Biochemist: The target is a DUF4468 domain-containing protein from Eudoraea: MLKTIIFFYLALMVFTGSAQRQENQKLVLSIYEYVEMLENKSDWDSIVEFQLLNYTSRGAHLSSFFEKDEIQKLSLKASGENTTLEKYFYLKDGKLIYFSEKSYDLPYNEGDEDKVPTRILDYETKCYFDEQRLFQQLEQDELNSNSTEIYLKEMGNSILEDLEHLKAAIIEKY

The starting binder is a nanobody, numbered sequentially along its chain: DVQLQASGGGSVQAGGSLRLSCVASQNISREAYIGWYRQVPGSQRERVALIYSEATSYAGSVEGRFTISRDNAKNSIYLQMNNLKPEDSAVYYCRAYKYDSYWGQGTQVTVSS

Predicted starting complex, target first:
């Protein structure tokens, strides 16, 4: 009796975890397909681009891509002293579904005369959202499966707040 | 311009401990992400620990052995590494980022069997 109950709980816990993982994988695939559609799109209703002078110590370049007066995609390229940071936000129905961030070393030059920089990708993070909630994060394309619910909530809220700040900057420009 | 100065690396026997420190040249925002990363030559950089606000995250390979912390009064970031294994050998980098990204220069950790 007790041995059977304990085994059932362990089996249920494994099954529940596997079901949630499979649901998350389906959501990620759906998001990937939508993002690929946006990446292949070339007929935007409008594209708004400008410099954000106060976003970083050296400014940032913001590009916002519109369809039917709604932002579908934001890209941000920010330069720091010795790195560059690229952020990409993808929206569906006005809600963030995917965020990615890339960190590069500032240019490696084999001679300063040419000023032909070669960037080295140091780190990449990918974040998947469902209904304004971060549910999965990849670090260097590997699942960060040990993240707590508190961590995912705090990280997701921070990314959403950053997005709202960028949206506000677009409105101020317009 | 924020500069991060990492220290505390060195050589240690398997099962030993090290504490890495990273000192910022000026105040780091409370809203910044603080992380420790490691890299072996020829491989991608791996995040081993992150702290944001009160939340932490660890790579599965170091969970239960490593602890990230910050001391805002000292503009310092720490990584306590316990029960070290040879596969923990790498250059360790601290990072602080939110809108800008700042990396430390790295500190070598070598764990021998």
């Amino acid at each position: 009796m007790l041995k059977t109950i304990i085994f059932f709980y362990l089996a249920l816990m494994v099954f529940t975890g596997s079901a949630q993982r499979q649901e998350n994988q389906k959501l990620v695939l759906s998001i990937y397909e939508y993002v690929e559609m946006l990446e292949n799109k070339s007929d935007w209703d409008s594209i708004v681009e400008f410099q954000l002078l106060n976003y970083t110590s050296r400014g940032a370049h913001l590009s916002s891509f519109f369809e039917k007066d709604e932002i579908q995609k934001l890209s941000l390229k920010a330069s720091g002293e010795n790195t560059t940071l690229e952020k990409y936000f993808y929206l569906k129905d006005g809600k963030l579904i995917y965020f990615s961030e890339k960190s590069y070393d500032l240019p490696y030059n084999e001679g300063d005369e040419d000023k032909v920089p070669t960037r080295i990708l140091d780190y990449e993070t990918k974040c998947y959202f469902d209904e304004q909630r971060l549910f999965q994060q990849l670090e260097q394309d590997e699942l960060n499966s040990n993240s707590t619910e508190i961590y995912l909530k705090e990280m997701g809220n921070s990314i959403l707040e950053d997005l709202e700040h960028l949206k506000a900057a677009i409105i101020e420009k317009y | 311009d924020v500069q991060l100065q990492a220290s505390g690396g060195g050589s240690v026997q398997a099962g030993g401990s090290l504490r890495l420190s990273c000192v910022a040249s000026q105040n780091i925002s409370r809203e910044a992400y603080i992380g420790w990363y490691r890299q072996v030559p020829g491989s991608q950089r791996e995040r081993v620990a992150l702290i944001y606000s009160e939340a932490t995250s660890y790579a599965g390979s170091v969970e239960g052995r490593f602890t990230i912390s910050r001391d805002n009064a000292k503009n310092s970031i720490y990584l306590q590494m316990n029960n070290l294994k040879p596969e923990d050998s790498a250059v360790y980098y601290c990072r602080a980022y939110k809108y800008d990204s700042y990396w430390g220069q790295g500190t070598q950790v070598t764990v021998s069997s």

How does it sit?

Structural biologist: Every structure and outcome here is computed, with no binding measured. The binder's Y33 in CDR1 and L50, Y52 and A55 in CDR2 lie along the target helix bearing Y151, E154, M155 and S158. CDR3 reaches the target's strands and its Y55 loop, while framework residues Y37, R47 and W103 gather around target Y123.

Biochemist: Does Y33R weaken or strengthen association with the target?

Structural biologist: It greatly weakens predicted association. The tyrosine rests against target M155 and hydrogen-bonds to S158. With arginine, the binder has no reliable placement, suggesting that the ring helps seat it on the helix.

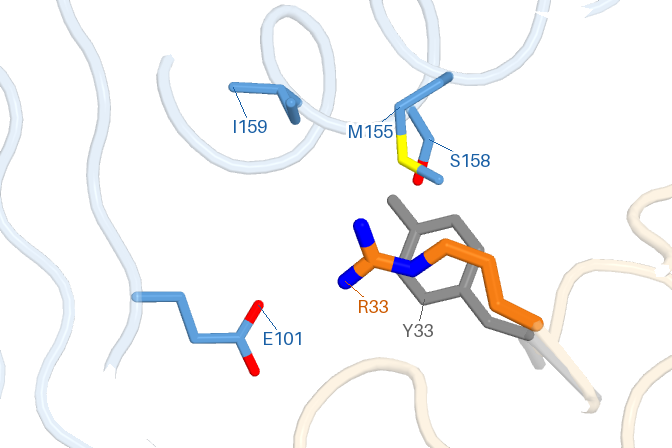
Y33R near target M155 and S158, with the old side chain gray, the new one orange and target residues blue. Each close-up shows one of several predicted models, with close polar atoms joined by dashes; the discussion ignores those that don't recur across predictions.

Biochemist: Rate Y97G: helps, hurts, or neutral?

Structural biologist: It hurts badly in the prediction. This CDR3 tyrosine leans on E101 in a target strand. Glycine removes the ring and probably loosens the loop, and the docking becomes uncertain.

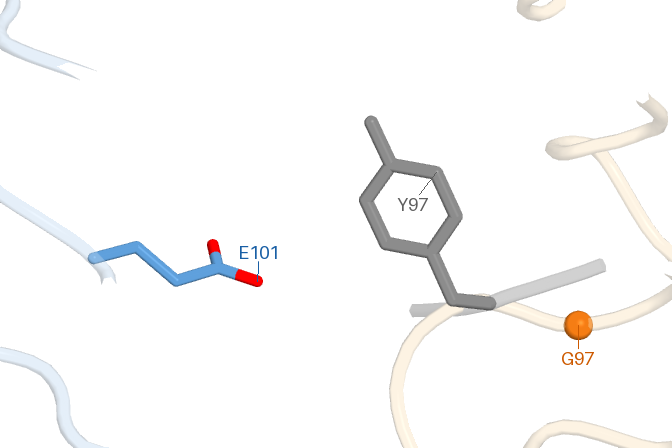
Y97G beside target E101.

Biochemist: Does T56I/D100S outperform the baseline, still the starting design?

Structural biologist: No, it is predicted to fall far short. Binder T56 in CDR2 only grazes target T148 and Y151, while D100 in CDR3 sits against the target's own T56. No dependable complex emerges, and I can't separate the mutations' effects.

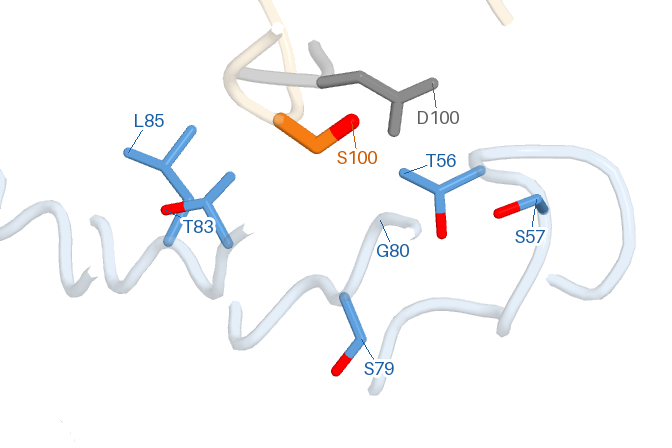
D100S near target T56, S57 and L85.

Biochemist: True or false: L50G strengthens binding.

Structural biologist: False; computed binding gets much weaker. The leucine gives target Y151 a hydrophobic partner, which glycine cannot. The mutant's placement is unresolved, plausibly because a gap opens against the helix.

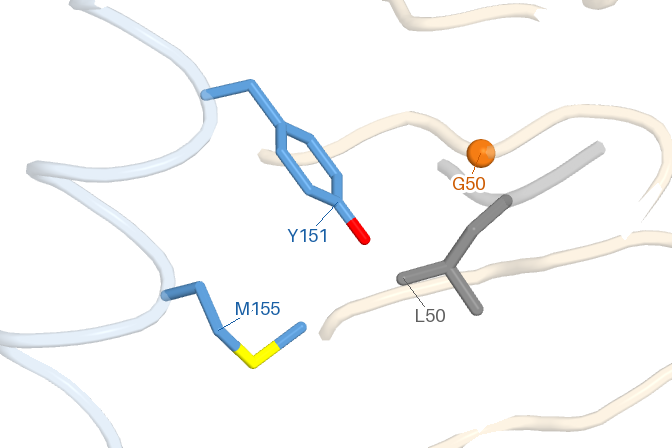
L50G with target Y151 and M155.

Biochemist: Is S101P deleterious to binding?

Structural biologist: Yes, severely, as modelled. This CDR3 serine touches target L85 and makes a backbone hydrogen bond to target T83. Proline restricts the backbone and lacks an amide hydrogen, either of which might explain why no convincing fit remains.

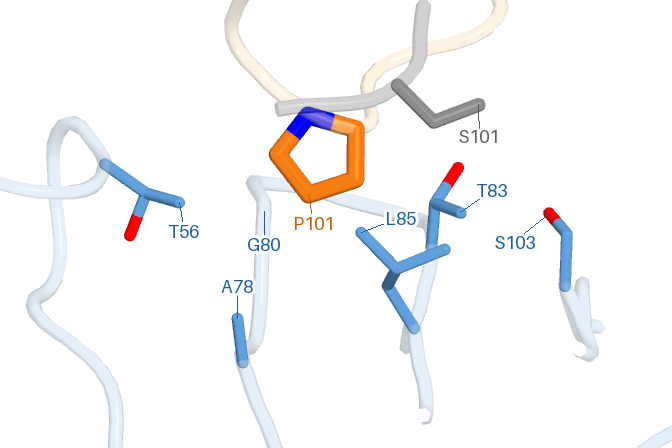
S101P near target T83 and L85.

Biochemist: Does S57R weaken or strengthen association?

Structural biologist: It sharply weakens predicted association. Binder S57 in CDR2 nestles against target Y151. Arginine's bulk or positive charge may be unwelcome there, though the mutant's structure is too uncertain to say which.

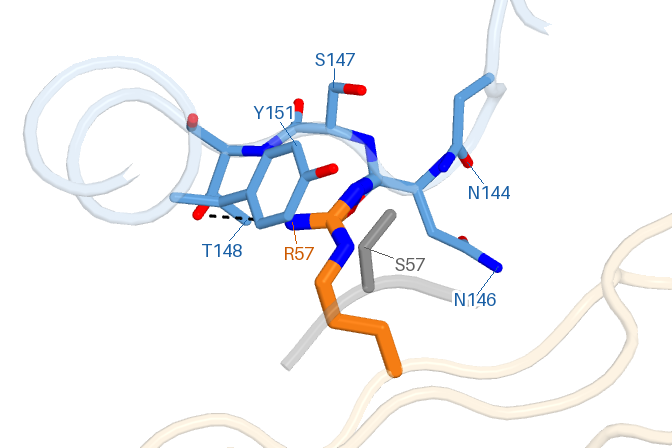
S57R with target N144, S147 and Y151.

Biochemist: How would you rate Y52D/Y97D?

Structural biologist: It hurts modelled binding greatly, leaving no trustworthy arrangement. Binder Y52 lies on target E154 and hydrogen-bonds to S158, while binder Y97 meets target E101. Both mutations replace a ring with a negative charge beside a glutamate, so either could lose packing and add repulsion.

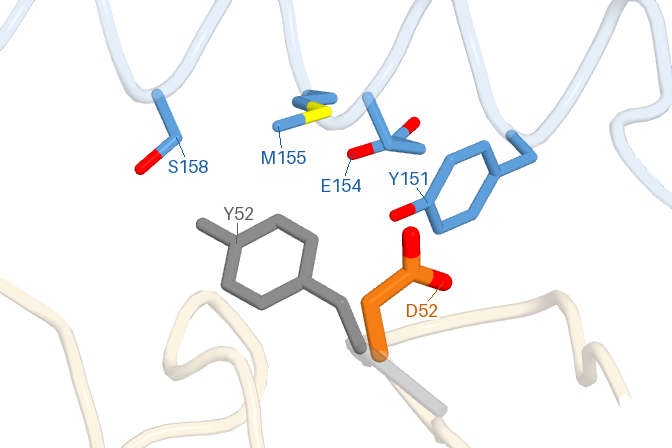
Y52D near target E154, M155 and S158.

Biochemist: Does Y52H outperform the baseline?

Structural biologist: No, its expected binding is far poorer. Histidine is aromatic and can hydrogen-bond, yet the binder no longer docks convincingly. Perhaps the smaller ring cannot match tyrosine's coverage of target E154 and S158.

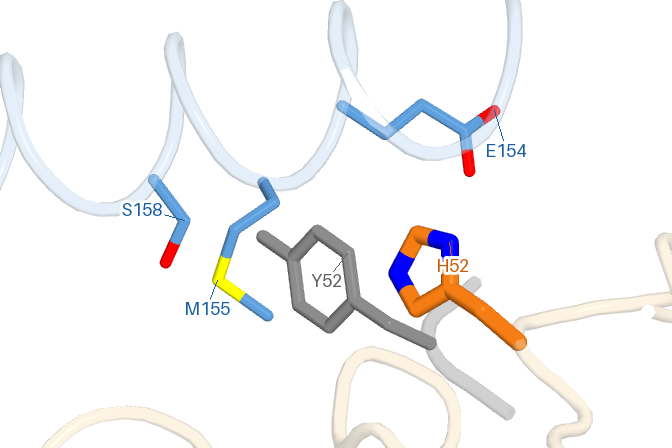
Y52H alongside target E154, M155 and S158.

Biochemist: True or false: R95Y strengthens binding.

Structural biologist: False; predicted binding drops steeply. R95 in CDR3 only brushes target L85, E101, S103 and Y123, so its contacts don't explain why the mutant's placement becomes doubtful. Its positive charge may complement E101 from a distance.

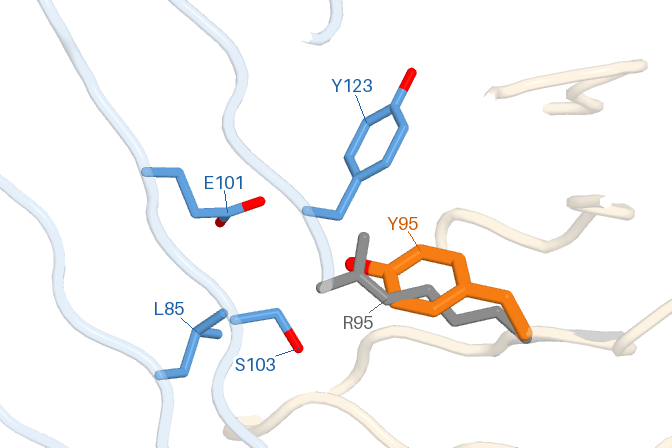
R95Y overlaid on the baseline pose, with target L85, E101, S103 and Y123.

Biochemist: Is R95N/Y99F deleterious?

Structural biologist: Yes, strongly so in the prediction, with no clear binding mode. Y99 in CDR3 contacts target Y55 and D162, and phenylalanine drops only its hydroxyl. Losing binder R95 could be enough, but this pair doesn't establish that.

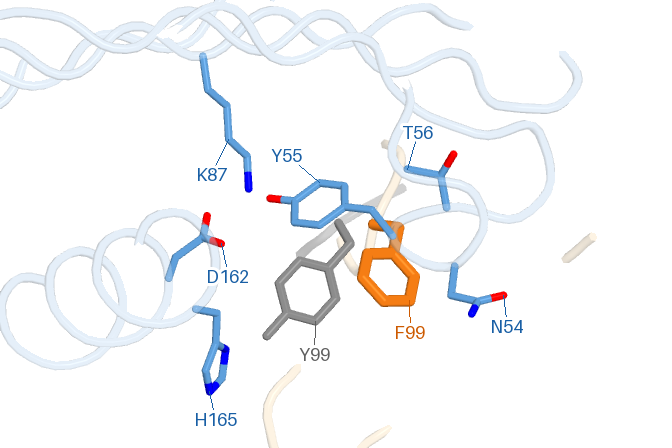
Y99F overlaid on the baseline pose, near target Y55, D162 and H165.

Biochemist: Does S53R weaken or strengthen association?

Structural biologist: It strengthens predicted association. The CDR2 serine scarcely reaches target E154, whereas the longer, positively charged arginine forms a salt bridge with it. That likely suits this acidic helix, and S53R joins the baseline.

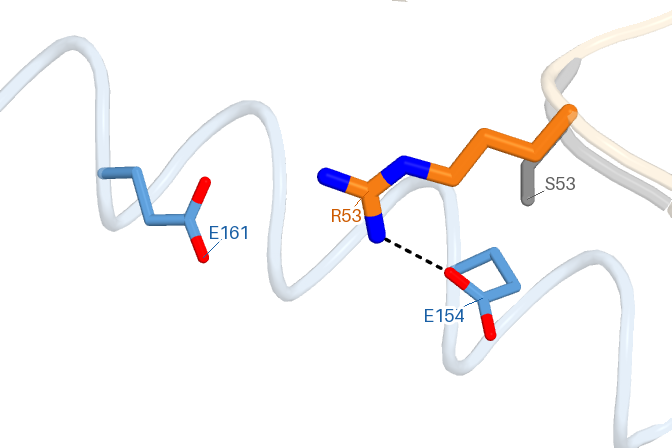
S53R with target E154 and E161.

Biochemist: Rate D100G: helps, hurts, or neutral?

Structural biologist: It hurts computed binding severely. In the new baseline, binder D100 rests on target T56 and hydrogen-bonds to the side chain and backbone of target S57. Glycine leaves the docking unsettled, presumably by removing that polar anchor and adding flexibility.

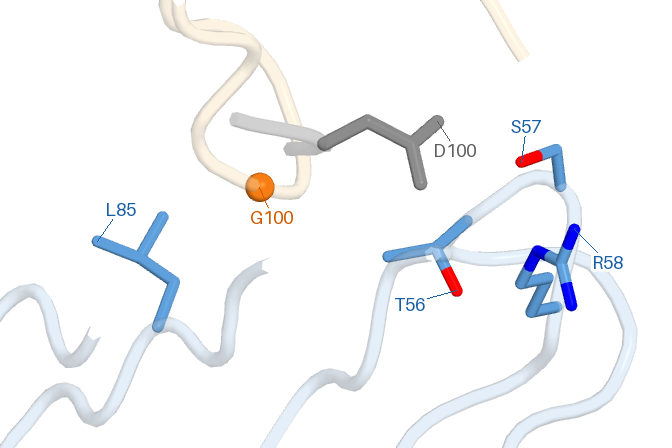
D100G overlaid on the baseline pose, beside target T56, S57 and R58.

Biochemist: With S53R present, does Y33R outperform the baseline?

Structural biologist: No, it is predicted to underperform by a wide margin. Arginine keeps contact with target M155 and forms a salt bridge with E101, but loses the hydrogen bond to S158. Binder A55 picks up target I150, while framework contacts with target R58, Q140 and N146 disappear. The new bridge apparently cannot repay those losses.

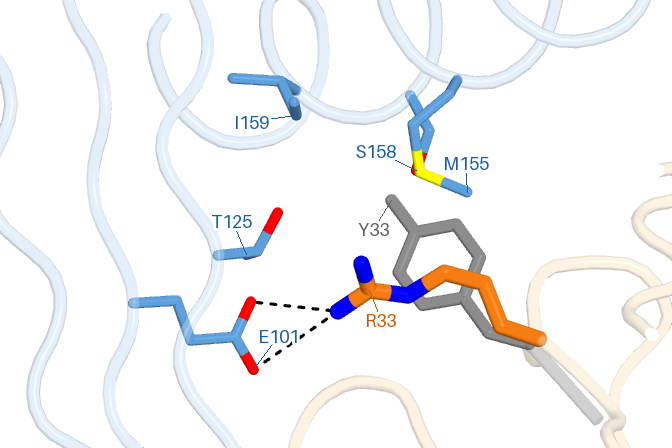
Y33R among target E101, M155 and S158.

Biochemist: True or false: R95P strengthens binding.

Structural biologist: False; modelled binding gets far weaker. Arginine's glancing contacts with the target strands give way to a proline with no consistent partner, and the binder docks differently. Since every replacement tried here accompanies a large loss, arginine may also support CDR3's shape.

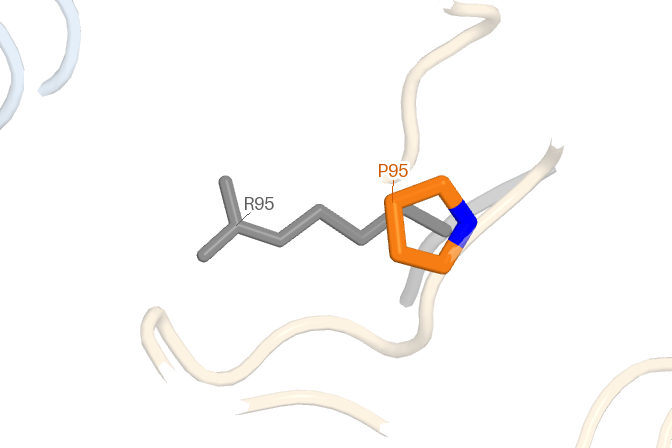
R95P with the baseline binder overlaid on the mutant's pose, and no target residue near enough to draw.

Biochemist: Is S57D deleterious?

Structural biologist: No, it is predicted to be advantageous. The baseline serine touches target Y151 and hydrogen-bonds to N144. Aspartate keeps both and adds packing and a hydrogen bond with target S147. Binder R53 also gains a salt bridge to target E161, and binder Y58's backbone bonds to target N144, although binder E63 stops packing against target N146. A short hydrogen-bond acceptor seems to suit this target loop better than arginine does. The baseline becomes S53R/S57D.

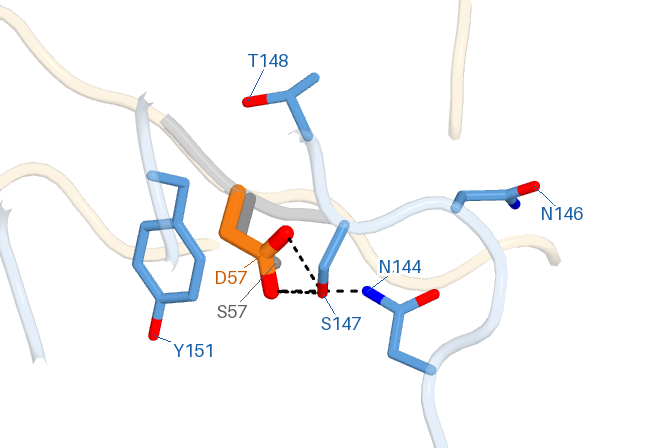
S57D with target N144, S147 and Y151.

Biochemist: On that background, does Y33R weaken or strengthen association?

Structural biologist: Again it greatly weakens predicted association. Arginine trades target S158 for a salt bridge with E101 while staying against M155. The hydrogen bonds from binder Y58 to target N144 and from binder K98 to target S158 also vanish. Tyrosine's fit appears to matter more here than charge pairing.

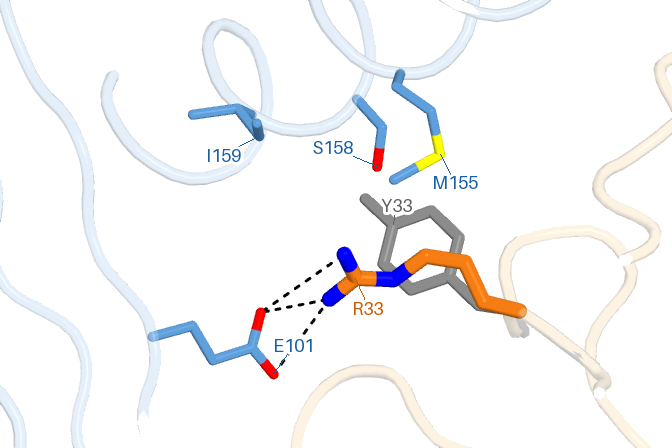
Y33R near target E101, M155, S158 and I159.

Biochemist: Rate K98R/Y99R: helps, hurts, or neutral?

Structural biologist: It helps computed binding. In CDR3, K98 hydrogen-bonds to target S158 and, through its backbone, to K87. R98 keeps the K87 bond, lies against S158 and bonds to its backbone, and adds salt bridges with target E161 and D162. Binder R99 gives up tyrosine's contact with target D162, stays against Y55, and hydrogen-bonds to Y55's backbone and to H165.

Binder Y52 loses its hydrogen bond to target S158, as does binder D100 to the backbone of target S57. Arginine's broad, charged tip probably suits this acidic patch, but neither mutation can take sole credit. Both are kept.

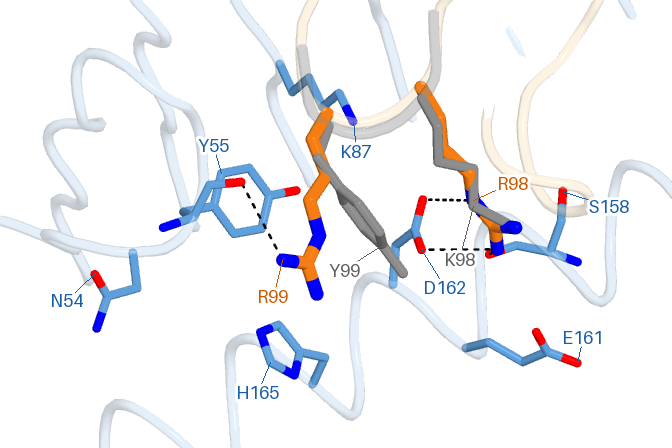
K98R/Y99R with target Y55, K87, S158, E161, D162 and H165.

Biochemist: Which design comes out best overall?

Structural biologist: S53R/S57D/K98R/Y99R, predicted to bind far better than the start: DVQLQASGGGSVQAGGSLRLSCVASQNISREAYIGWYRQVPGSQRERVALIYREATDYAGSVEGRFTISRDNAKNSIYLQMNNLKPEDSAVYYCRAYRRDSYWGQGTQVTVSS

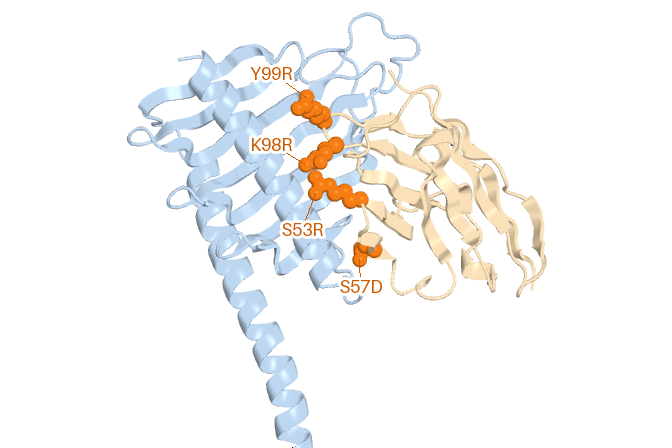
The whole final complex, target pale blue and binder pale orange, with the S53R/S57D/K98R/Y99R side chains as orange spheres.

Biochemist: So what does this target want from a binder?

Structural biologist: The predictions favor aromatic and hydrophobic packing, with binder Y33, L50 and Y52 along the helix and Y97 against target E101. Framework Y37, R47 and W103 remain around target Y123, though no mutant tests them.

Around that core, they favor arginine at binder 53 and the arginine pair at 98 and 99, bringing positive charge toward target E154, E161 and D162. The target's polar loops suit short acceptors, with binder D57 facing target N144 and S147, and binder D100 facing target T56.

They also favor keeping binder R95, however light its contacts look. They argue against glycine at binder 50, 97 or 100, proline at 95 or 101, histidine at 52, and arginine at 33 or 57. An added salt bridge seems most useful where it leaves the existing packing intact.